Nanobody mutations against an acyl carrier protein

Target, an acyl carrier protein from Alphaproteobacteria: MLGKISEIIVDVLDLDDLSPESITRETTADDVEGWDSLQHVRILTSIERSFGFRFASDEIAELRDVGELVDRVATKIA

Starting nanobody, numbered sequentially along its chain: QVQLQESGGGLVQAGGSLRLSCAASGSLSESLPVGWYRQAPGKQREFVAISYRTFRDAAGSVKGRFTISRDNAKNTVYLQMNSLEPEDTAVYYCNVEGPAADYWGQGTQVTVSA

The two are predicted to dock like this:
């Protein structure tokens, strides 16, 4: 789960020096250059499309790190 | 398909305010991101603000001055621009990010005089 979500994040951000392996459950948007509000929305919509579900509105604002994102996705598709 | 029409642009003095509107003539789902971008002469188009469901935020250069909002009843998205500076002069574009393609309006000119 972490691996696939990390690939989506890297693909959306499209950064030269960022690899999926560098993303951990503790990684936050502030830790990653280029992960601004626009890219945050694009990451979330890409995840929704890839896994076939929709985040609730309160879920979008409350994600603090990649670990919470991974856990939320796992819950949605379970 | 969605057709977008921006309005509300014009000439304003520095320190003034404007409210831009983006009306959608087709079906606009709340599940689609809607944003504002701008392009000044000789510059690349840049991100201004994004709205997705209840999430809203603006680019750092305009944060605290520009606010995006939605009116669900009118199928319209707004950009409230306060404390305008001459550097905000640009054509402002509305954008909807669809699953297959993005939709853009034709733009509205905002000119801020000193």
């Amino acid at each position: 789960m972490l691996g696939k979500i990390s690939e989506i994040i890297v693909d959306v951000l499209d950064l030269d020096d960022l690899s999926p392996e560098s993303i951990t459950r503790e990684t936050t948007a502030d830790d990653v250059e280029g992960w601004d509000s626009l890219q945050h929305v694009r990451i979330l919509t890409s995840i929704e499309r890839s896994f076939g579900f929709r985040f609730a509105s309160d879920e979008i604002a409350e994600l603090r790190d990649v670990g919470e994102l991974v856990d939320r996705v796992a819950t949605k598709i379970a | 398909q969605v057709q977008l029409q921006e309005s509300g642009g014009g000439l304003v003095q520095a320190g003034g305010s404007l409210r831009l509107s983006c009306a959608a003539s087709g079906s606009l789902s709340e599940s689609l991101p809607v944003g504002w971008y701008r392009q000044a002469p000789g510059k690349q188009r840049e991100f201004v603000a994004i709205s997705y469901r209840t999430f809203r935020d603006a680019a750092g250069s305009v944060k605290g001055r520009f606010t995006i909002s939605r009116d669900n009843a009118k199928n319209t998205v707004y950009l409230q621009m306060n404390s305008l500076e001459p550097e905000d002069t640009a054509v402002y574009y509305c954008n909807v990010e669809g699953p297959a393609a993005d939709y853009w309006g034709q733009g509205t000119q905002v000119t801020v005089s000193a």

All structures and binding outcomes here were predicted by computer, and none was measured.

1. With Arg53 to Leu and Thr54 to Ser applied, predicted binding was enhanced. In the binder's CDR2, Arg53 had formed a salt bridge with target Glu48 and a hydrogen bond to the target Phe55 backbone, but lay near the like-charged target Arg54. Leu53 instead packed against target Phe55, Ala56, Ser57 and Ile60, while binder Ser54 added hydrogen bonding to target Ser57. Nonpolar packing and relief of repulsion may have outweighed the lost salt bridge, though neither mutation was tested alone. This mutant became the incumbent.

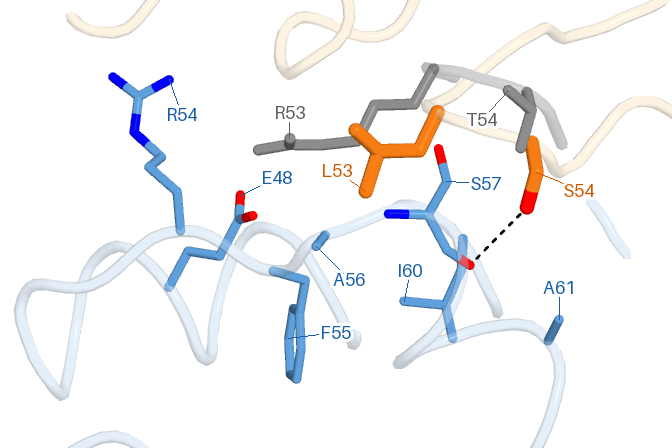
Arg53 to Leu and Thr54 to Ser, with old side chains gray, new ones orange and target residues, including Glu48, Arg54, Phe55 and Ser57, blue. In every panel, a dashed line is a polar contact in that particular model; the text follows the consensus of the predictions, so the two can differ.

2. For Ser31 to Asn and Ser54 to Glu, the predicted change in binding was a decrease. Binder position 31, in CDR1, only grazed the target in either form. Glu54 still rested against target Ser57 but lacked serine's hydrogen bonds, and binder Leu53 lost target Ala56. The longer, charged side chain may have disturbed the loop's close approach. The incumbent stayed.

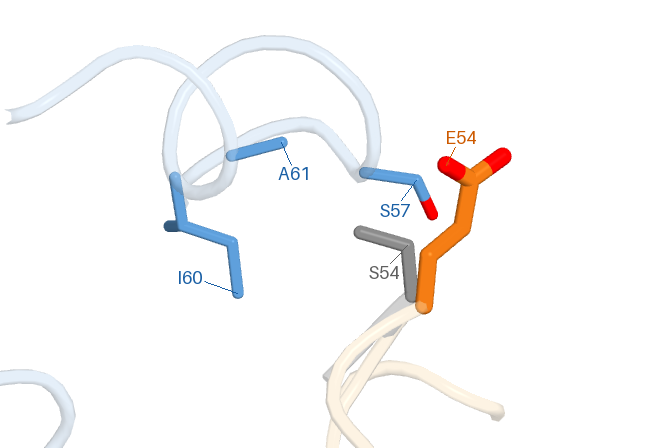
Ser54 to Glu beside target Ser57, Ile60 and Ala61.

3. Tyr52 to Phe with Leu53 to Asn was predicted to be unfavorable for binding. Phe52 kept the ring's contacts with target Val41, Leu44, Thr45 and Ile60, but had no hydroxyl to bond with Glu48. Asn53 retained only target Ser57, and binder Ser54 lost part of its hold there. A polar amide probably covered this surface less well than leucine. Neither mutation was kept.

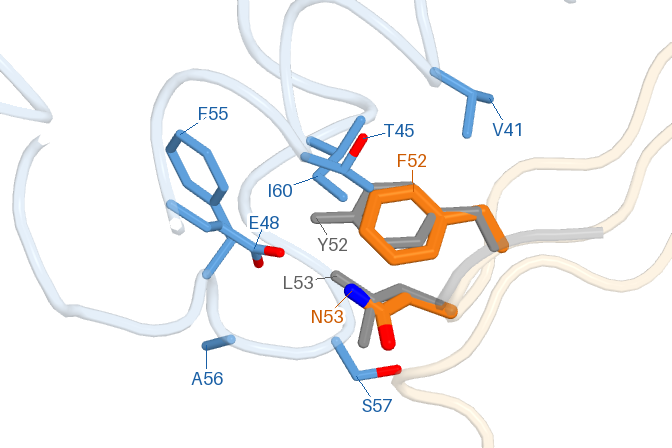
Tyr52 to Phe and Leu53 to Asn near target Val41, Glu48, Ser57 and Ile60.

4. The mutant carrying Ser31 to Gly and Phe55 to Leu gave about the same predicted affinity as the incumbent. Gly31 gave up faint contacts with target Glu48 and Arg54. In CDR2, Leu55 kept target Val41 but no longer reached Ser37 or His40, and binder Glu97 lost its salt bridge to target Arg42. The contacts did not explain why these losses cost so little. The incumbent was retained.

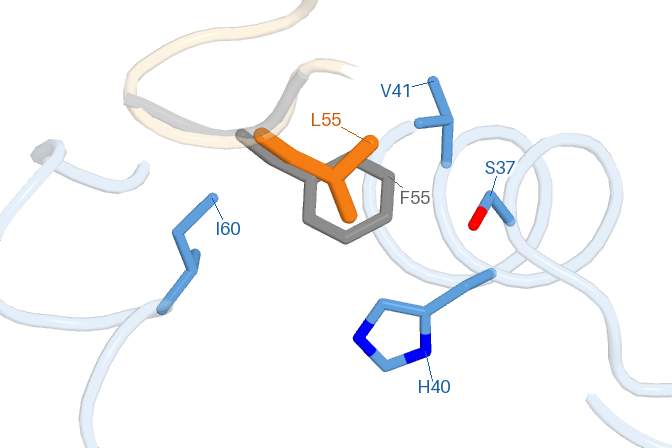
Binder Phe55 to Leu beside target Ser37, His40, Val41 and Ile60.

5. With Pro33 to Arg and Leu53 to Glu applied, predicted binding was greatly reduced. The mutant could not be placed reliably on the target. In the incumbent, CDR1 Pro33 lay against target Val41 and Thr45, and Leu53 against the patch around target Phe55 and Ile60. Burying charges on these largely nonpolar surfaces was probably costly. The mutant was dropped.

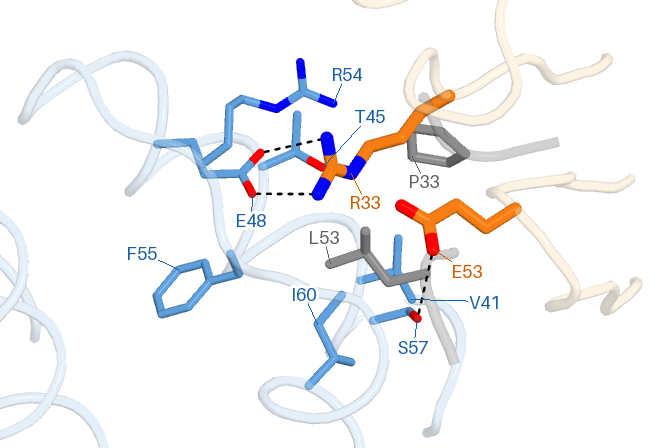
Pro33 to Arg and Leu53 to Glu with target Val41, Thr45, Phe55 and Ile60.

6. For Tyr52 to Asn and Pro99 to Val, the computed change in binding was a large decrease. No dependable bound structure emerged. Pro99, in CDR3, had made no lasting contact, whereas Tyr52 had spanned target Val41, Leu44, Thr45 and Ile60 and bonded to Glu48. Replacing that ring with a short amide was the likelier cause. The incumbent stood.

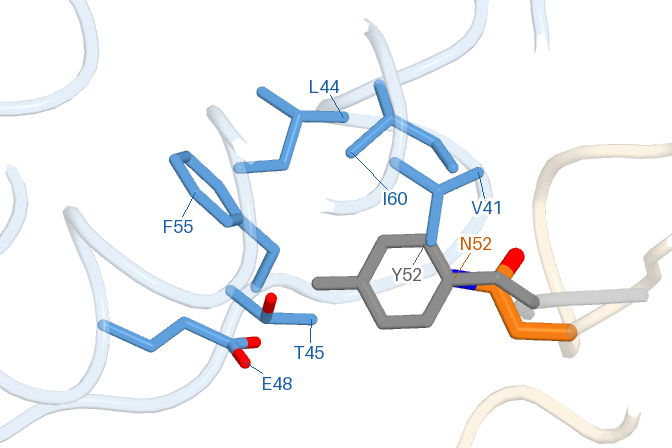
Tyr52 to Asn, overlaid on the earlier pose, with target Val41, Leu44, Glu48 and Ile60.

7. Phe55 to Met with Glu97 to Tyr was modelled as unfavorable for binding. Met55 kept target His40 and Val41 and exchanged Ser37 for Ile60. In CDR3, Tyr97 replaced the salt bridge to target Arg42 with packing against Thr45 and Arg49. The binder's Pro99 backbone also bonded to target Arg49, but Ser54 loosened its hold on target Ser57. The new contacts apparently did not repay the losses, and the incumbent remained.

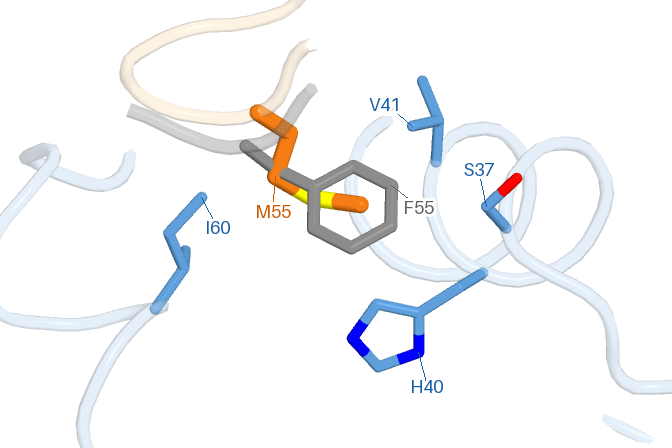
Binder Phe55 to Met near target Ser37, His40, Val41 and Ile60.

8. The mutant carrying Tyr52 to Met and Gly98 to Trp showed a large loss of predicted affinity. Met52 still touched target Val41, Leu44 and Thr45 but missed Ile60 and the Glu48 hydrogen bond. Trp98 merely brushed target Arg49, where glycine had made no steady contact. A flexible chain may have substituted poorly for the ring, although added bulk in CDR3 could also have hurt. Both mutations were discarded.

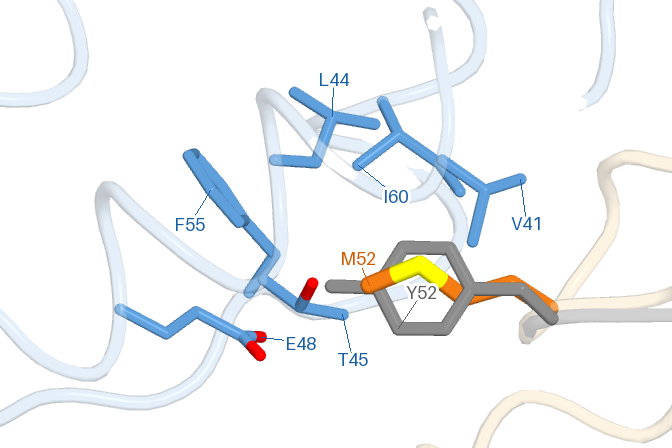
Tyr52 to Met among target Val41, Leu44, Thr45, Glu48 and Ile60.

9. With Glu97 to Gly and Gly98 to Asn applied, modelled binding was enhanced. Gly97 surrendered the salt bridge to target Arg42 and only skimmed that residue and Leu38. Binder position 98, previously unengaged, now hydrogen-bonded to Arg42 and packed against it. A well-placed neutral amide can compete with an exposed salt bridge, and glycine's flexibility may have helped position it. This mutant became the incumbent.

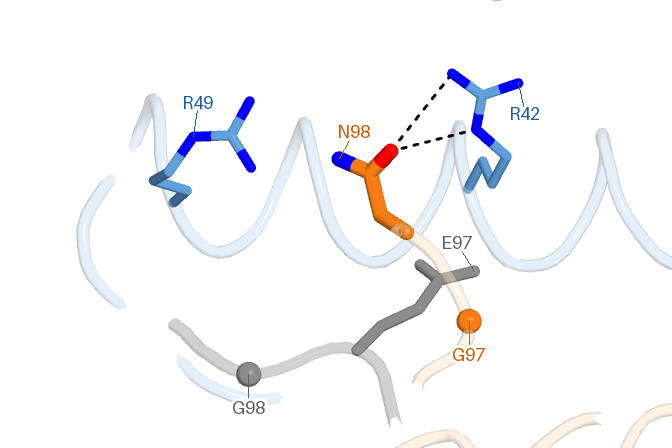
Glu97 to Gly and Gly98 to Asn near target Arg42 and Arg49, with the old binder overlaid on the new pose.

10. For Pro33 to Leu and Ser54 to Asn, the predicted change in binding was a large decrease. The mutant's position on the target was too uncertain to assign contacts. Pro33 had fitted against target Val41 and Thr45, and the Ser54 backbone had bonded to target Ser57. Both sites may have needed compact residues, and removing proline could also have loosened CDR1. The incumbent stayed.

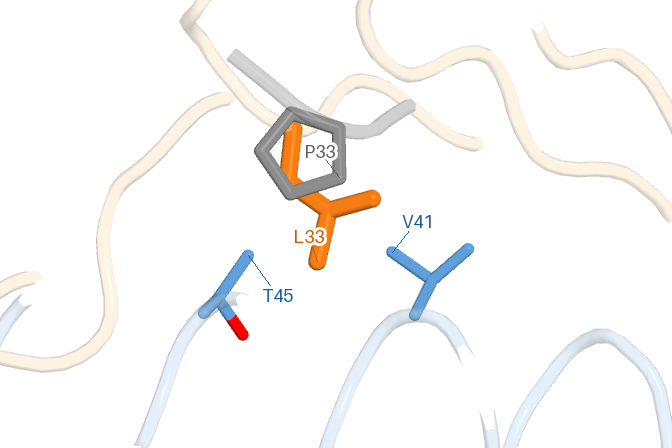
Pro33 to Leu beside target Val41 and Thr45.

11. Tyr52 to Asn with Asp57 to Phe was predicted to be strongly unfavorable for binding. No credible complex was obtained. The mutations removed both the ring covering target Val41, Leu44, Thr45 and Ile60 and the CDR2 carboxylate that hydrogen-bonded to target Ser37. Since Asn52 had already accompanied a large loss, this said little about binder Asp57 itself. Neither was kept.

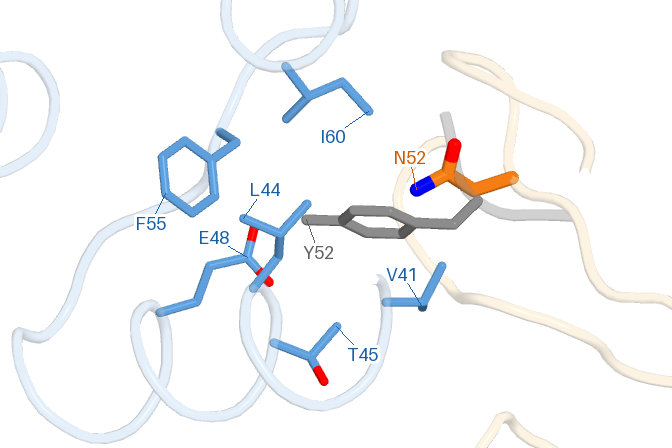
Tyr52 to Asn, superimposed on the earlier pose, near target Val41, Thr45, Glu48 and Ile60.

12. The mutant carrying Tyr52 to Trp and Phe55 to Leu showed a gain in predicted affinity. Trp52 kept tyrosine's packing partners and extended to target Phe55, giving up the Glu48 hydrogen bond. Binder Leu55 held target Val41 but not Ser37, while Pro33 lost target Thr45 and Leu53 lost target Ala56. Leu55 had appeared in the roughly neutral mutant 4, so the broader indole ring was a plausible but unproven source of the gain. This mutant became the incumbent.

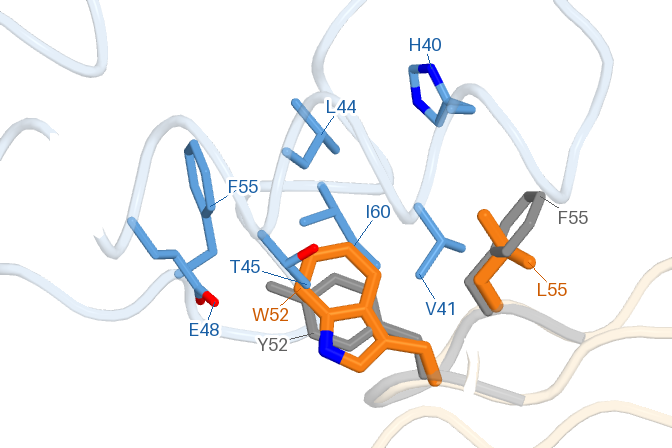
Binder Tyr52 to Trp and Phe55 to Leu with target Val41, Leu44, Phe55 and Ile60.

13. With Leu53 to Tyr and Gly97 to Trp applied, expected binding was greatly reduced. Tyr53 hydrogen-bonded to the backbone of target Phe55 instead of packing against that residue, and picked up Ala56. Trp97 reached target Thr45, as did binder Pro33, and the Pro99 backbone bonded to target Arg49. However, Ile50 lost target Ser37, Trp52 lost target Phe55, and the Ser54 backbone released target Ser57. The added bulk seemed to unsettle CDR2, and the incumbent stood.

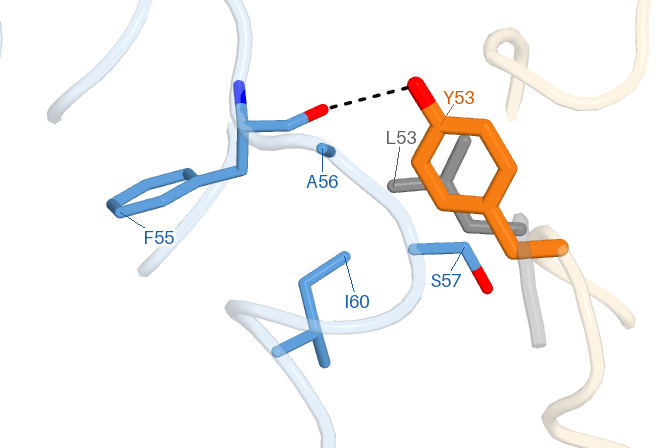
Leu53 to Tyr beside target Phe55, Ala56, Ser57 and Ile60.

14. For Ile50 to Val and Trp52 to Gln, the computed change in binding was a steep decrease. The bound arrangement was left unresolved. Valine shortened a CDR2 side chain that had touched target Ser37 and Val41, while glutamine replaced the indole spanning target Val41, Leu44, Thr45, Phe55 and Ile60. Lost nonpolar coverage was the probable cause. The mutant was set aside.

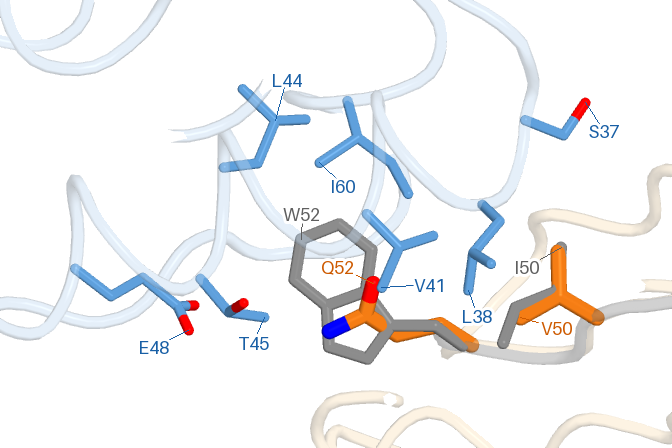
Trp52 to Gln and Ile50 to Val, overlaid on the earlier pose, with target Ser37, Val41, Leu44 and Ile60.

15. Ile50 to Asp with Leu55 to Lys was modelled as strongly unfavorable for binding. The mutant found no convincing placement. Both original side chains had rested against target Val41, whose hydrocarbon surface would offer charged groups little in return for shedding water. The incumbent was retained.

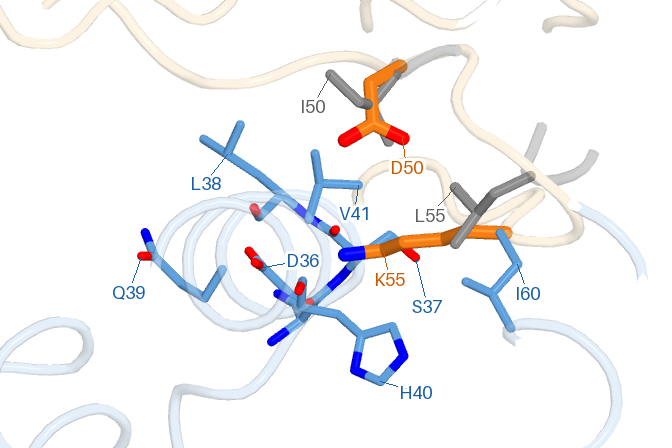
Ile50 to Asp and Leu55 to Lys, superimposed on the earlier pose, near target Ser37, His40 and Val41.

16. The mutant carrying Leu53 to Tyr and Gly97 to Glu showed a large loss of predicted affinity. Glu97 restored the salt bridge to target Arg42 and packed against Leu38. Tyr53 again traded packing for a backbone hydrogen bond at target Phe55, while Trp52 lost that residue and Ser54 lost its hydrogen bonds to target Ser57. The resemblance to mutant 13 suggested that tyrosine crowded its neighbors, though it was never tested alone. The incumbent stayed.

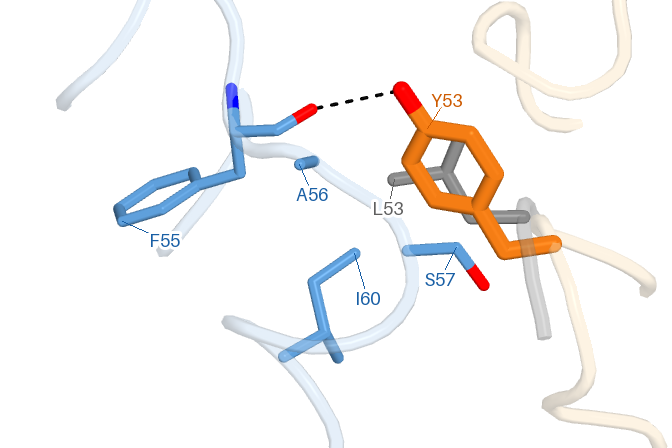
Leu53 to Tyr with target Phe55, Ala56, Ser57 and Ile60.

The best design was mutant 12, carrying Tyr52 to Trp, Arg53 to Leu, Thr54 to Ser, Phe55 to Leu, Glu97 to Gly and Gly98 to Asn. Its predicted binding was far better than that of the starting nanobody, with moderate confidence in the modelled interface.

Final sequence: QVQLQESGGGLVQAGGSLRLSCAASGSLSESLPVGWYRQAPGKQREFVAISWLSLRDAAGSVKGRFTISRDNAKNTVYLQMNSLEPEDTAVYYCNVGNPAADYWGQGTQVTVSA

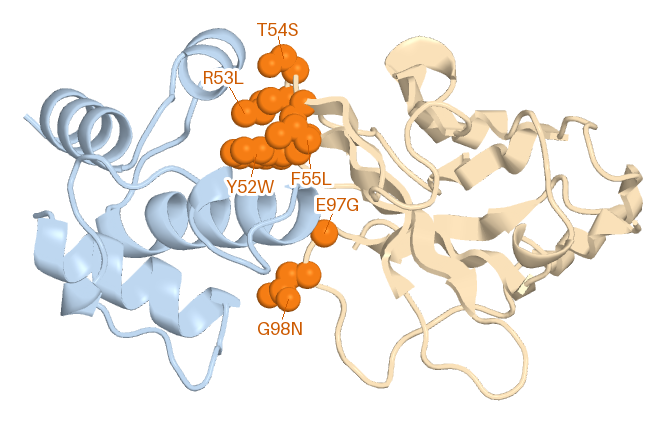
The final complex, with the target pale blue, the binder pale orange and side chains that differ from the start as orange spheres.

The predictions favored a largely nonpolar CDR2 covering target Val41, Leu44, Thr45, Phe55 and Ile60, although paired mutations left each position's preference an inference. Binder position 52 did best with a broad aromatic ring, tryptophan, next to a medium-sized leucine at 53 and a small serine at 54 that hydrogen-bonded to target Ser57. Binder Pro33, Ile50 and a leucine or phenylalanine at 55 surrounded target Val41, and framework Phe47 covered target Leu38. Polar contacts completed the site, with binder Asp57 meeting target Ser37 and binder Asn98, preceded by glycine, meeting target Arg42.

The predictions disfavored introducing charge at binder positions 33, 50, 53 or 55, removing the ring at 52, placing asparagine or tyrosine at 53, enlarging 33 or 54, and adding bulky aromatics at 97 or 98. Salt bridges to target Glu48 and Arg42 appeared replaceable, and extra CDR3 contacts did not help when they came with a poorer CDR2 fit.